Side-chain changes in a nanobody against an (S)-ureidoglycine aminohydrolase cupin domain-containing protein

The starting design is a 113-residue nanobody (VHH), modelled against an (S)-ureidoglycine aminohydrolase cupin domain-containing protein from Chloroflexota, possibly a single domain of it.

Target: MNASRQNITSTTVSETNLDPWPIGKENILSGDAEAYGTVLWQSKDKLLCNGVWSCTAGKFNWEYTWNETFYLTQGKMTISVNNAESTEYNAGDLVFIPNGTSTTWTIIEPVRKVFHLESETPLEF

Starting design: DVQLVESGGGLVQPGGSLRLSCAASESISSIYFMAWYRQGPGEQRELVAVISKQGAPGYADSVKGRFTISRDNAKNMVYLLMSNLRPEDTAVYYCNRRASEPWGQGTQVTVSS

Structure prediction before any mutation:
């Protein structure tokens, strides 16, 4: 008899070690925008993942090819859609960005977020 | 199912240089991040450098300015150019997609005066 093992995966978000998660130079608009991240868990089909991400001050574009839910635990930033009016987000904010959204991020104070991604195609991080 | 074979390690004096190579058995063009890790004696494996499929590099603080990661998607190769090597860079170096099982055999780098 072989029982499947189920493992709870967890991390303390404020203390999670993050590895470089470089943003492509073609997307950087100003500042250094040094991003770091880690995947806590990913589904077997790689369509779902979650983890922690951080970024230093800077401005960059991001074209979404997945759905993202994130919770901002630290910092201050803005997001504009299609170069329109920016919306400010602060620690404590829960944000959903749908697949297909063209965004510009401005990191005002270094941020840390918990994220969950949902994709129609495998996420090969 | 991508097999990765590391090579290019060796014995070098402090201040020296080495270029490590990672040959992949199949296309890496769709793999978003390729990375080099290292593991010293009795230590945990640590990320050294990472490169996105578009060529954006990232580095651990301990190697910034000394190491350069690059990737050739057409040849299914990832490289690590190591300069100004120090004794603390002594480790087995591994190529992988971000911390993914399985790991290859790695290539030994020994920096000794």
């Amino acid at each position: 008899m072989n029982a499947s093992r189920q493992n709870i995966t967890s991390t303390t978000v404020s203390e999670t070690n993050l590895d470089p998660w470089p943003i492509g130079k073609e997307n950087i608009l100003s500042g250094d925008a040094e991003a770091y991240g880690t995947v806590l868990w990913q589904s077997k089909d790689k369509l779902l993942c979650n983890g922690v991400w951080s970024c230093t001050a800077g401005k960059f574009n991001w074209e979404y090819t997945w759905n993202e839910t994130f919770y901002l635990t630290q910092g201050k930033m803005t997001i504009s859609v299609n170069n329109a009016e920016s919306t400010e987000y602060n620690a404590g904010d829960l944000v959903f960005i749908p697949n297909g959204t063209s965004t510009t991020w401005t990191i005002i104070e270094p941020v840390r977020k918990v994220f969950h991604l949902e994709s129609e195609t495998p996420l090969e991080f | 199912d991508v097999q990765l074979v590391e090579s290019g390690g060796g014995l070098v004096q402090p201040g020296g240089s080495l270029r490590l190579s990672c040959a992949a058995s199949e296309s890496i063009s769709s793999i978003y991040f390729m990375a080099w890790y290292r593991q010293g004696p009795g230590e945990q494996r640590e990320l050294v450098a990472v490169i996105s499929k578009q060529g954006a590099p990232g580095y651990a603080d301990s190697v910034k300015g000394r190491f350069t990661i690059s990737r050739d998607n057409a040849k299914n190769m990832v490289y690590l150019l190591m300069s100004n090597l120090r004794p603390e860079d002594t480790a087995v170096y591994y190529c992988n997609r971000r911390a993914s099982e399985p790991w290859g055999q790695g290539t030994q780098v020994t920096v000794s005066s």

Residues are numbered sequentially along each chain, not by an antibody scheme. All structures and effects on binding described here come from computation, not experiment.

The nanobody sits on two target loops. Its F33, L47, V50, A56 and R98 gather around target D19 to P22, while Y32, F33 and R98 touch the target's C-terminal F125. Binder Y32 makes a backbone-to-backbone hydrogen bond with target E124. Binder R97 forms a salt bridge with E124 but also lies near the positively charged target K46. Each trial modifies the incumbent, the best design so far, and is compared with it.

Trial 1. P57->R in CDR2 leaves predicted affinity about the same. Proline and arginine both only graze target P22, so the added charge appears to find no use. The starting design remains the incumbent.

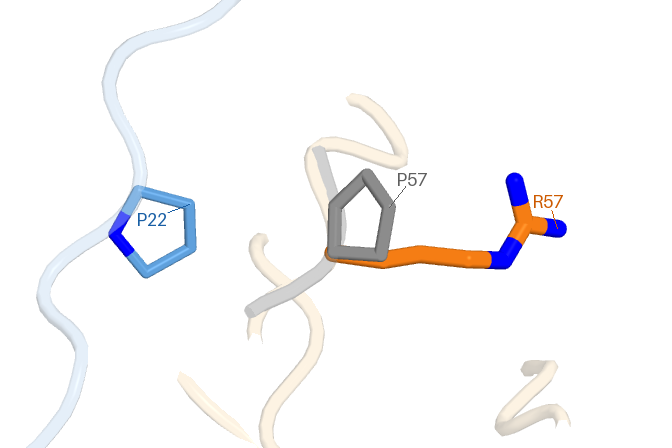
P57->R beside target P22, with the old side chain gray, the new one orange and target residues blue. Here and below, any dashes link polar atoms that lie close in one sampled model; the description keeps to bonds found in a majority of the models.

Trial 2. G58->P in CDR2 is predicted to weaken binding greatly. The glycine has only slight contact with target P20 and P22, and the variant cannot be placed with confidence. Proline may deny the backbone a shape that glycine allows. The change is dropped.

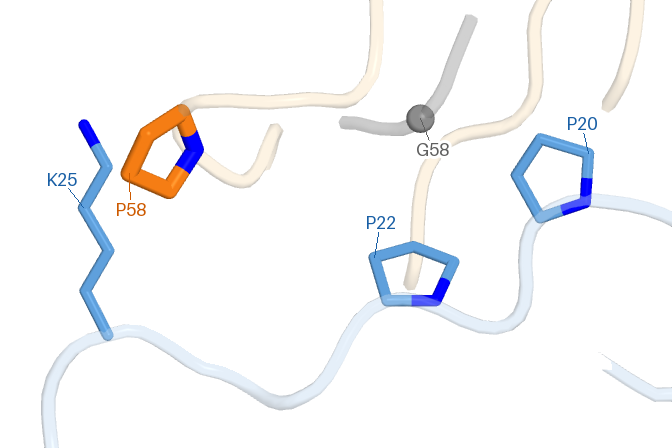
G58->P laid onto the incumbent's pose, with target P20, P22 and K25.

Trial 3. With A56->I in CDR2, predicted affinity is much lower. Alanine rests against target P22, whereas the isoleucine variant has no reliable pose. A larger, branched side chain may not fit beside this loop, and alanine stays.

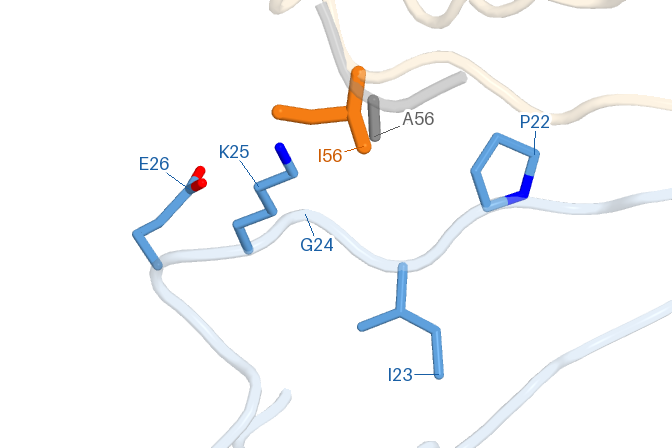
A56->I with target residues P22 through E26.

Trial 4. F33->Y in CDR1 and R98->I in CDR3 together give much higher predicted affinity. Y33 keeps phenylalanine's packing on target W21 and P22 and adds hydrogen bonds to the backbone of both, as its hydroxyl allows. I98 retains the contact with target W21 but gives up arginine's packing on F125 and its bonds to the P20 and G37 backbone.

Elsewhere, binder S30 and S100 gain hydrogen bonds to target E124 and K46, respectively, and binder R97 trades its E124 salt bridge for a bond to the target L123 backbone. This trial cannot divide the credit between the two changes. Both enter the incumbent.

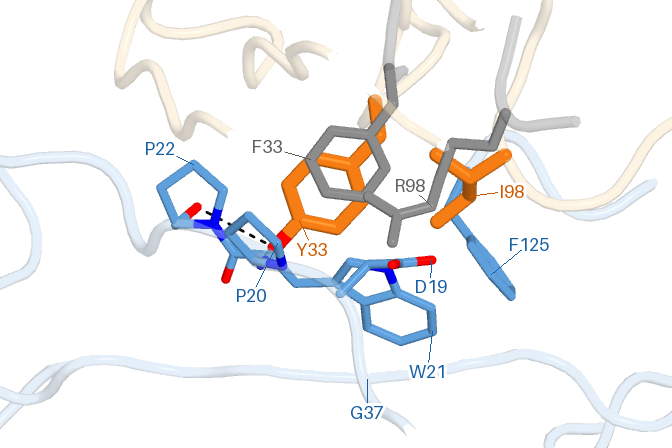
F33->Y and R98->I with target D19 to P22, G37 and F125.

Trial 5. R97->P in CDR3 is predicted to weaken binding. Proline removes the like charge near target K46, but it also loses the hydrogen bond to the L123 backbone and only brushes F125. The lost bond, or a stiffer CDR3, may outweigh any electrostatic relief. Arginine is retained.

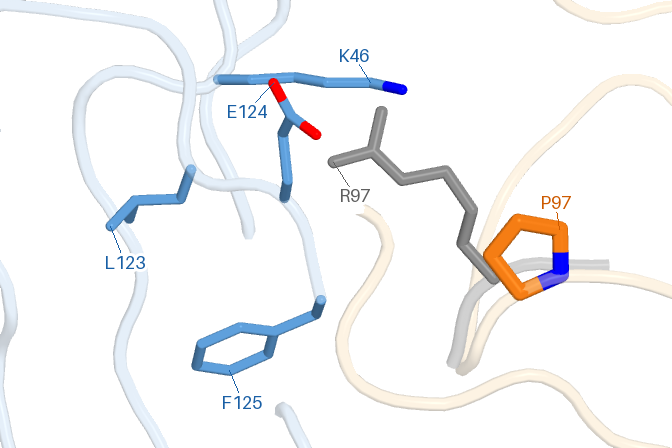
R97->P with target K46, L123, E124 and F125.

Trial 6. A56->S is predicted to strengthen binding. Serine preserves alanine's contact with target P22 and adds a hydrogen bond to the K25 backbone. Set against the isoleucine result, this suggests that the site suits a small side chain with a hydroxyl. S56 is carried forward.

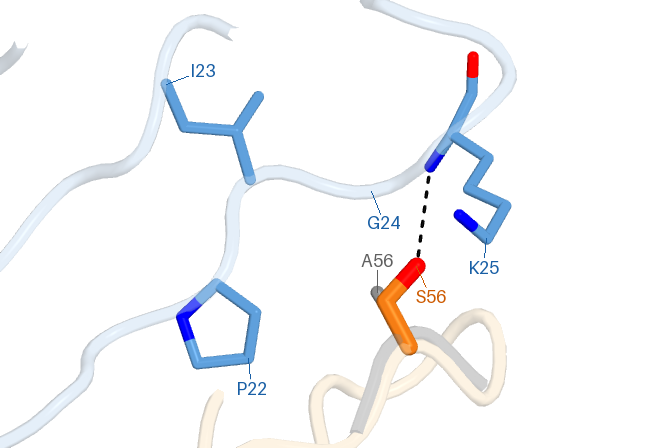
A56->S with target P22, I23, G24 and K25.

Trial 7. Predicted affinity is much lower with R97->E. No dependable pose emerges, so the explanation is tentative. Glutamate might complement target K46, but it cannot donate arginine's hydrogen bond to the L123 backbone and could repel target E124. The incumbent stands.

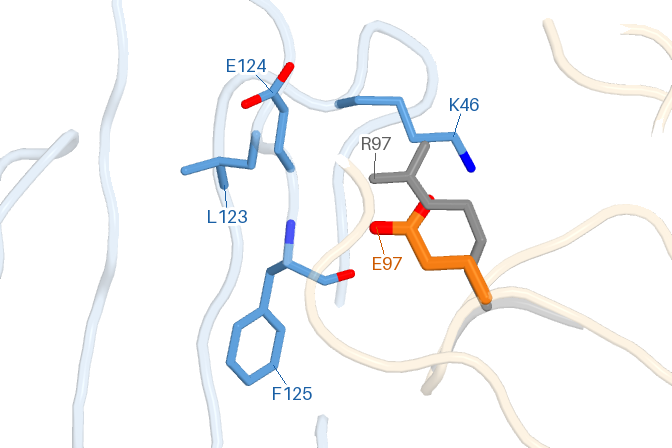
R97->E laid onto the incumbent's pose, with target K46 and L123 to F125.

Trial 8. Y32->T in CDR1 is predicted to weaken binding substantially. Tyrosine packs against target W62 and F125 and hydrogen-bonds to the G24 backbone. Threonine keeps the F125 contact and the backbone pairing with E124, even adding a bond there, but appears too short to reach G24 or W62. Binder Y33 also loses contact with target F125, and binder E101 loses a backbone hydrogen bond with target K46. Tyrosine stays.

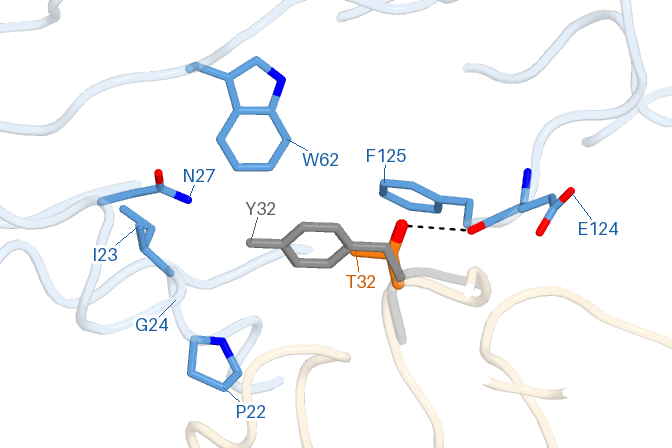
Y32->T with target P22 to G24, N27, W62, E124 and F125.

Trial 9. P57->A makes no appreciable difference to predicted affinity. Alanine, like proline and arginine, lies at the fringe of target P22, which suggests that this side chain contributes little. The incumbent keeps proline.

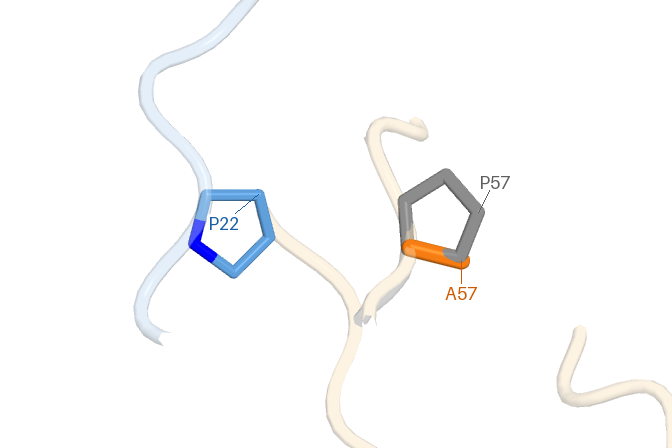
P57->A beside target P22.

Trial 10. Y32->F gives much lower predicted affinity. Without the hydroxyl, the bond to target G24 disappears, and the ring lies against target W66 instead of W62 and F125. The backbone pairing with E124 survives, and binder R97 regains its salt bridge there. However, binder S30, L47 and E101 lose their links to target E124, P20 and K46, respectively. The hydroxyl may be what positions the ring, and the change is discarded.

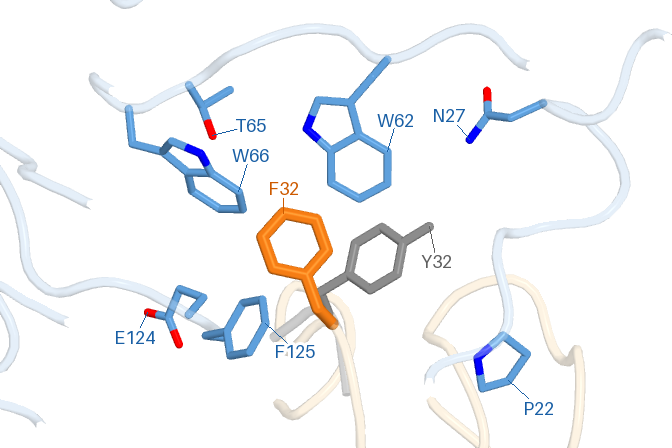
Y32->F with target P22, N27, W62, T65, W66, E124 and F125.

Trial 11. For R97->Y, predicted affinity is far lower. Tyrosine makes only glancing contact with target K46, E124 and F125 and does not replace the bond to the L123 backbone. The nanobody shifts, and its S30 and E101 lose their bonds with target E124 and K46. A rigid ring seems a poor substitute for the flexible arginine, which is kept.

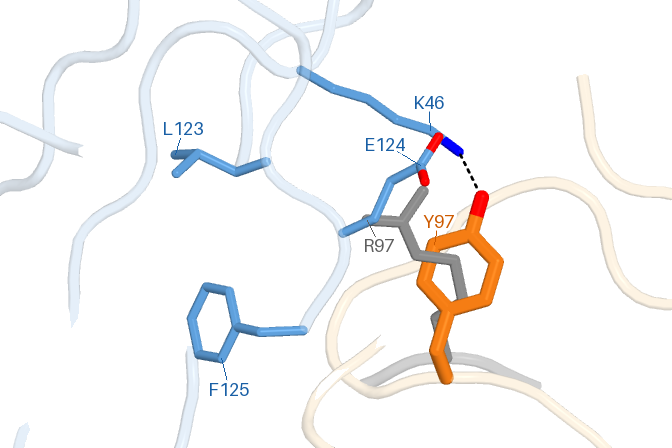
R97->Y with target K46, L123, E124 and F125.

Trial 12. S52->T in CDR2 yields higher predicted affinity. Serine scarcely reaches target P22 and G24, whereas threonine packs against P22, and binder S56 now rests on G24 instead of P22. The extra methyl group plausibly fills a small gap beside the proline ring. T52 joins the incumbent.

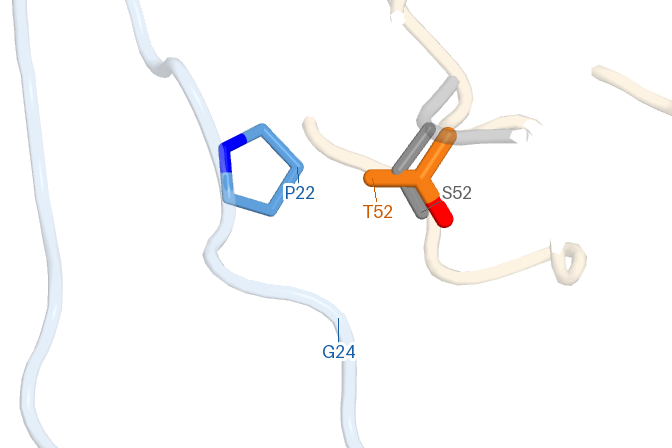
S52->T with target P22 and G24.

Trial 13. V50->H in CDR2, combined with I98->F, is predicted to weaken binding sharply. In the incumbent, V50 sits against target P20 and P22, and I98 against W21. The variant's placement is uncertain. Two new rings may crowd this loop, but neither can be blamed individually, and neither is adopted.

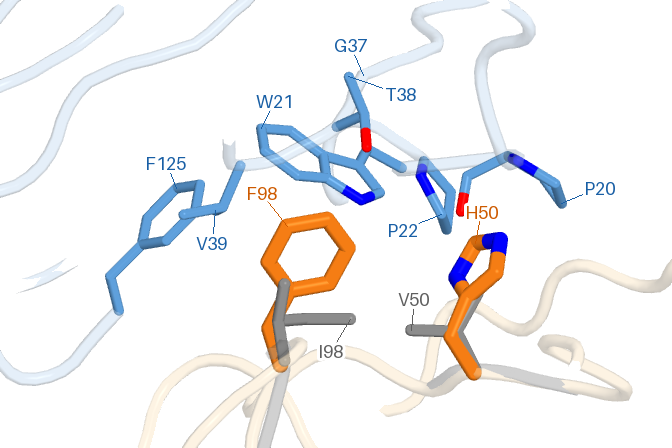
V50->H and I98->F laid onto the incumbent's pose, with target P20 to P22, G37 to V39 and F125.

Trial 14. After S30->T in CDR1, predicted affinity is essentially unchanged. Both residues carry a hydroxyl and hydrogen-bond to target E124. Binder I31 gains a contact with E124 to no evident benefit, and serine remains.

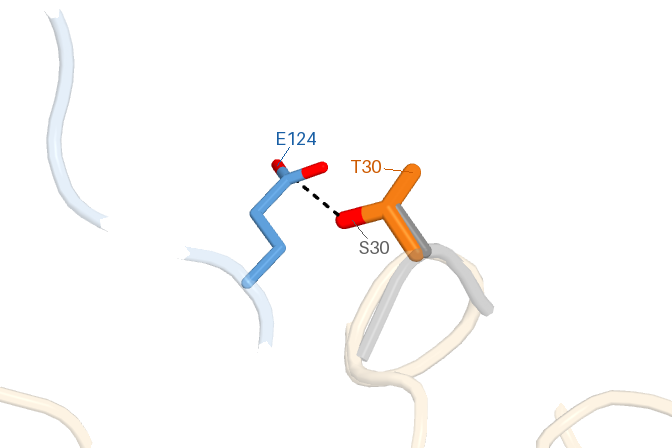
S30->T beside target E124.

Trial 15. Y32->F, now made in the incumbent carrying T52, gives lower predicted affinity. Phenylalanine keeps the backbone pairing with target E124 but loses the G24 bond and the packing on W62 and F125. Binder S30 loses its E124 bond, and binder Y33 its F125 contact. Binder R97 gains a salt bridge with E124 and a bond to the F125 backbone, which apparently do not compensate. The penalty is smaller than in trial 10, but tyrosine is again kept.

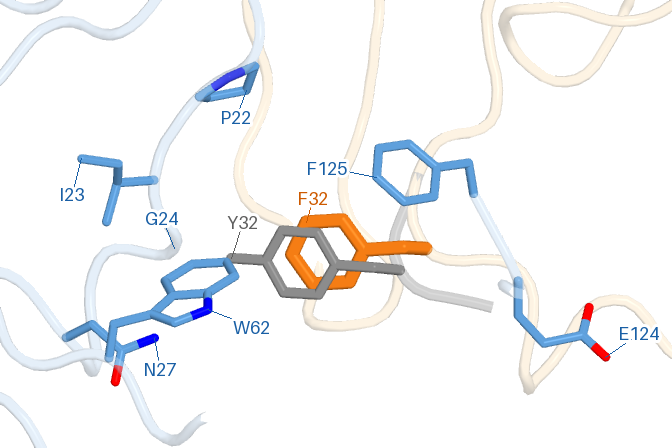
Y32->F with target P22 to G24, N27, W62, E124 and F125.

Trial 16. S30->N has little effect on predicted affinity. Asparagine loses the hydrogen bond to target E124 and hardly touches it, so that bond appears dispensable on its own. The incumbent is unchanged.

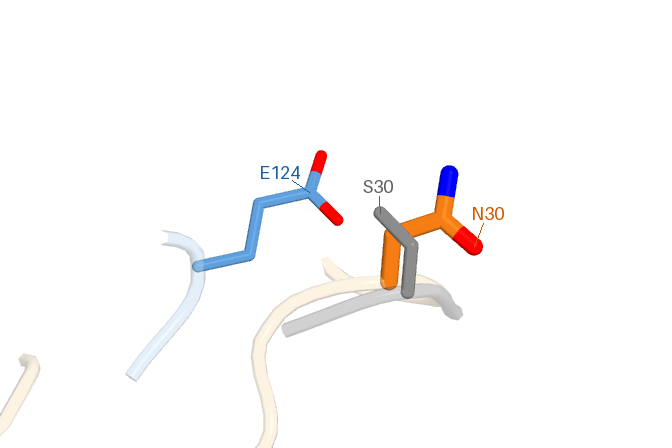
S30->N beside target E124.

Trial 17. V50->M is predicted to weaken binding by a wide margin. Valine contacts both target P20 and P22, while methionine keeps only P22, although binder I98 gains a contact with target F125. A compact side chain probably fits the two prolines better than a long, flexible one. Valine is retained.

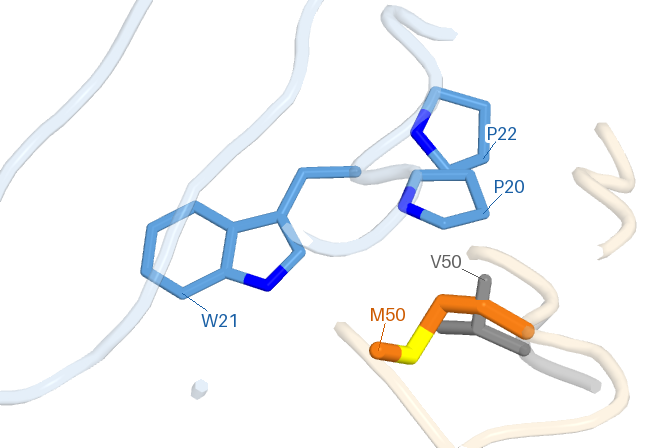
V50->M with target P20, W21 and P22.

Trial 18. I98->R, which restores the starting residue, gives much lower predicted affinity. Arginine touches target W21, as isoleucine does, and adds F125 packing and a bond to the P20 backbone. Yet binder S30 and Y32 lose their hydrogen bonds with target E124, and binder R97 loses its bond to L123. The longer, charged side chain may unseat the target's C-terminal segment. Isoleucine stays, and this reversal supports a contribution from it in trial 4.

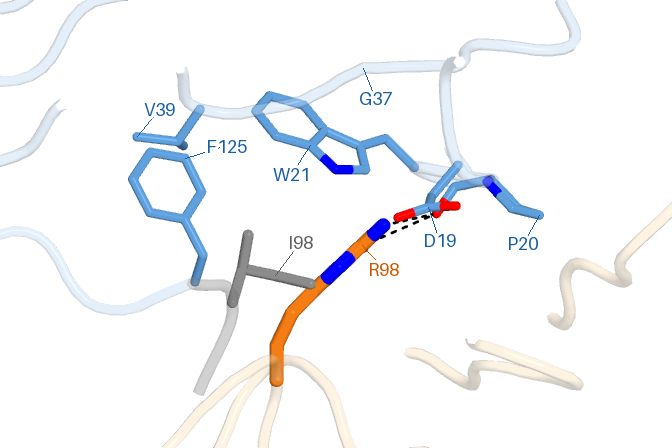
I98->R with target D19 to W21, G37, V39 and F125.

Trial 19. With R97->K and E101->G, both in CDR3, predicted affinity is far lower. Lysine remains near the like charge of target K46 and forms a salt bridge with E124 in place of arginine's bond to the L123 backbone. Position 101 has only marginal contact with K46 before and after, and binder S30 loses its E124 bond. Glycine might also loosen the loop, but the two effects cannot be separated. Both changes are dropped.

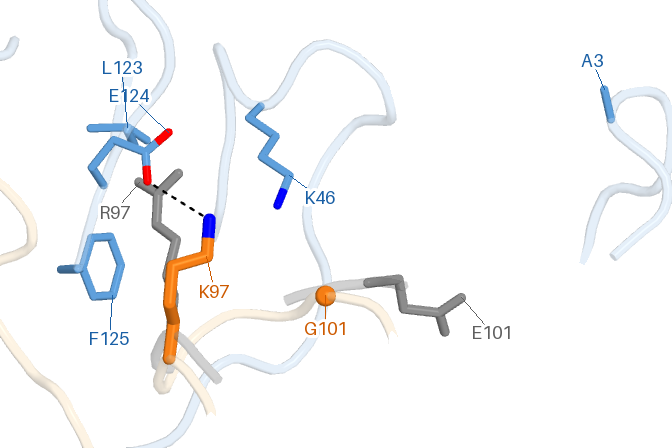
R97->K and E101->G with target A3, K46 and L123 to F125.

The best design overall is the incumbent from trial 12, carrying F33->Y, S52->T, A56->S and R98->I. Its interface is modelled with confidence, and its predicted affinity is much higher than that of the starting design.

Final design: DVQLVESGGGLVQPGGSLRLSCAASESISSIYYMAWYRQGPGEQRELVAVITKQGSPGYADSVKGRFTISRDNAKNMVYLLMSNLRPEDTAVYYCNRIASEPWGQGTQVTVSS

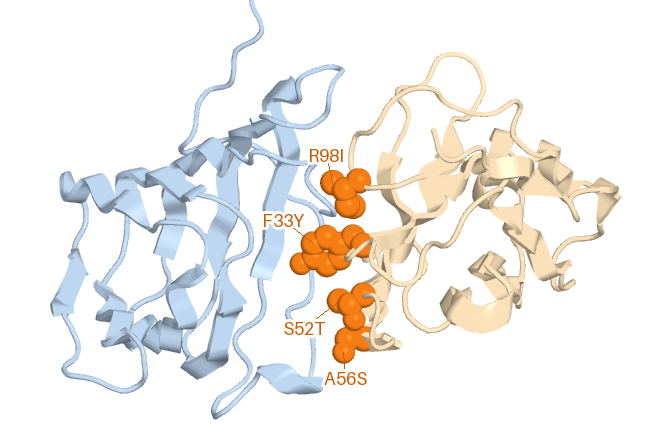
The final complex, with the target pale blue, the binder pale orange and side chains that differ from the start as orange spheres.

Against this target, the predictions favor close packing around the P20 to G24 loop, together with hydrogen bonds to exposed backbone. On the binder, they favor compact hydrophobic residues at 50 and 98, with valine against target P20 and P22 and isoleucine against W21. Small hydroxyl-bearing residues suit CDR2, with T52 on target P22 and S56 bonding to the K25 backbone. Binder Y33 both packs on and bonds to target W21 and P22, although it is never tested alone.

At the target's C-terminus, the predictions favor tyrosine at binder position 32, whose ring meets W62 and F125 while the residue also bonds to G24 and E124. They favor arginine at 97, bonded to the target L123 backbone, despite the nearby K46. Binder positions 30 and 57 tolerate the substitutions tried.

The predictions disfavor bulk at binder position 56, methionine at 50, arginine at 98, proline at 58 and replacement of Y32 or R97. A salt bridge to target E124 is not worth pursuing at the expense of backbone hydrogen bonds, since it appears in several designs with lower predicted affinity.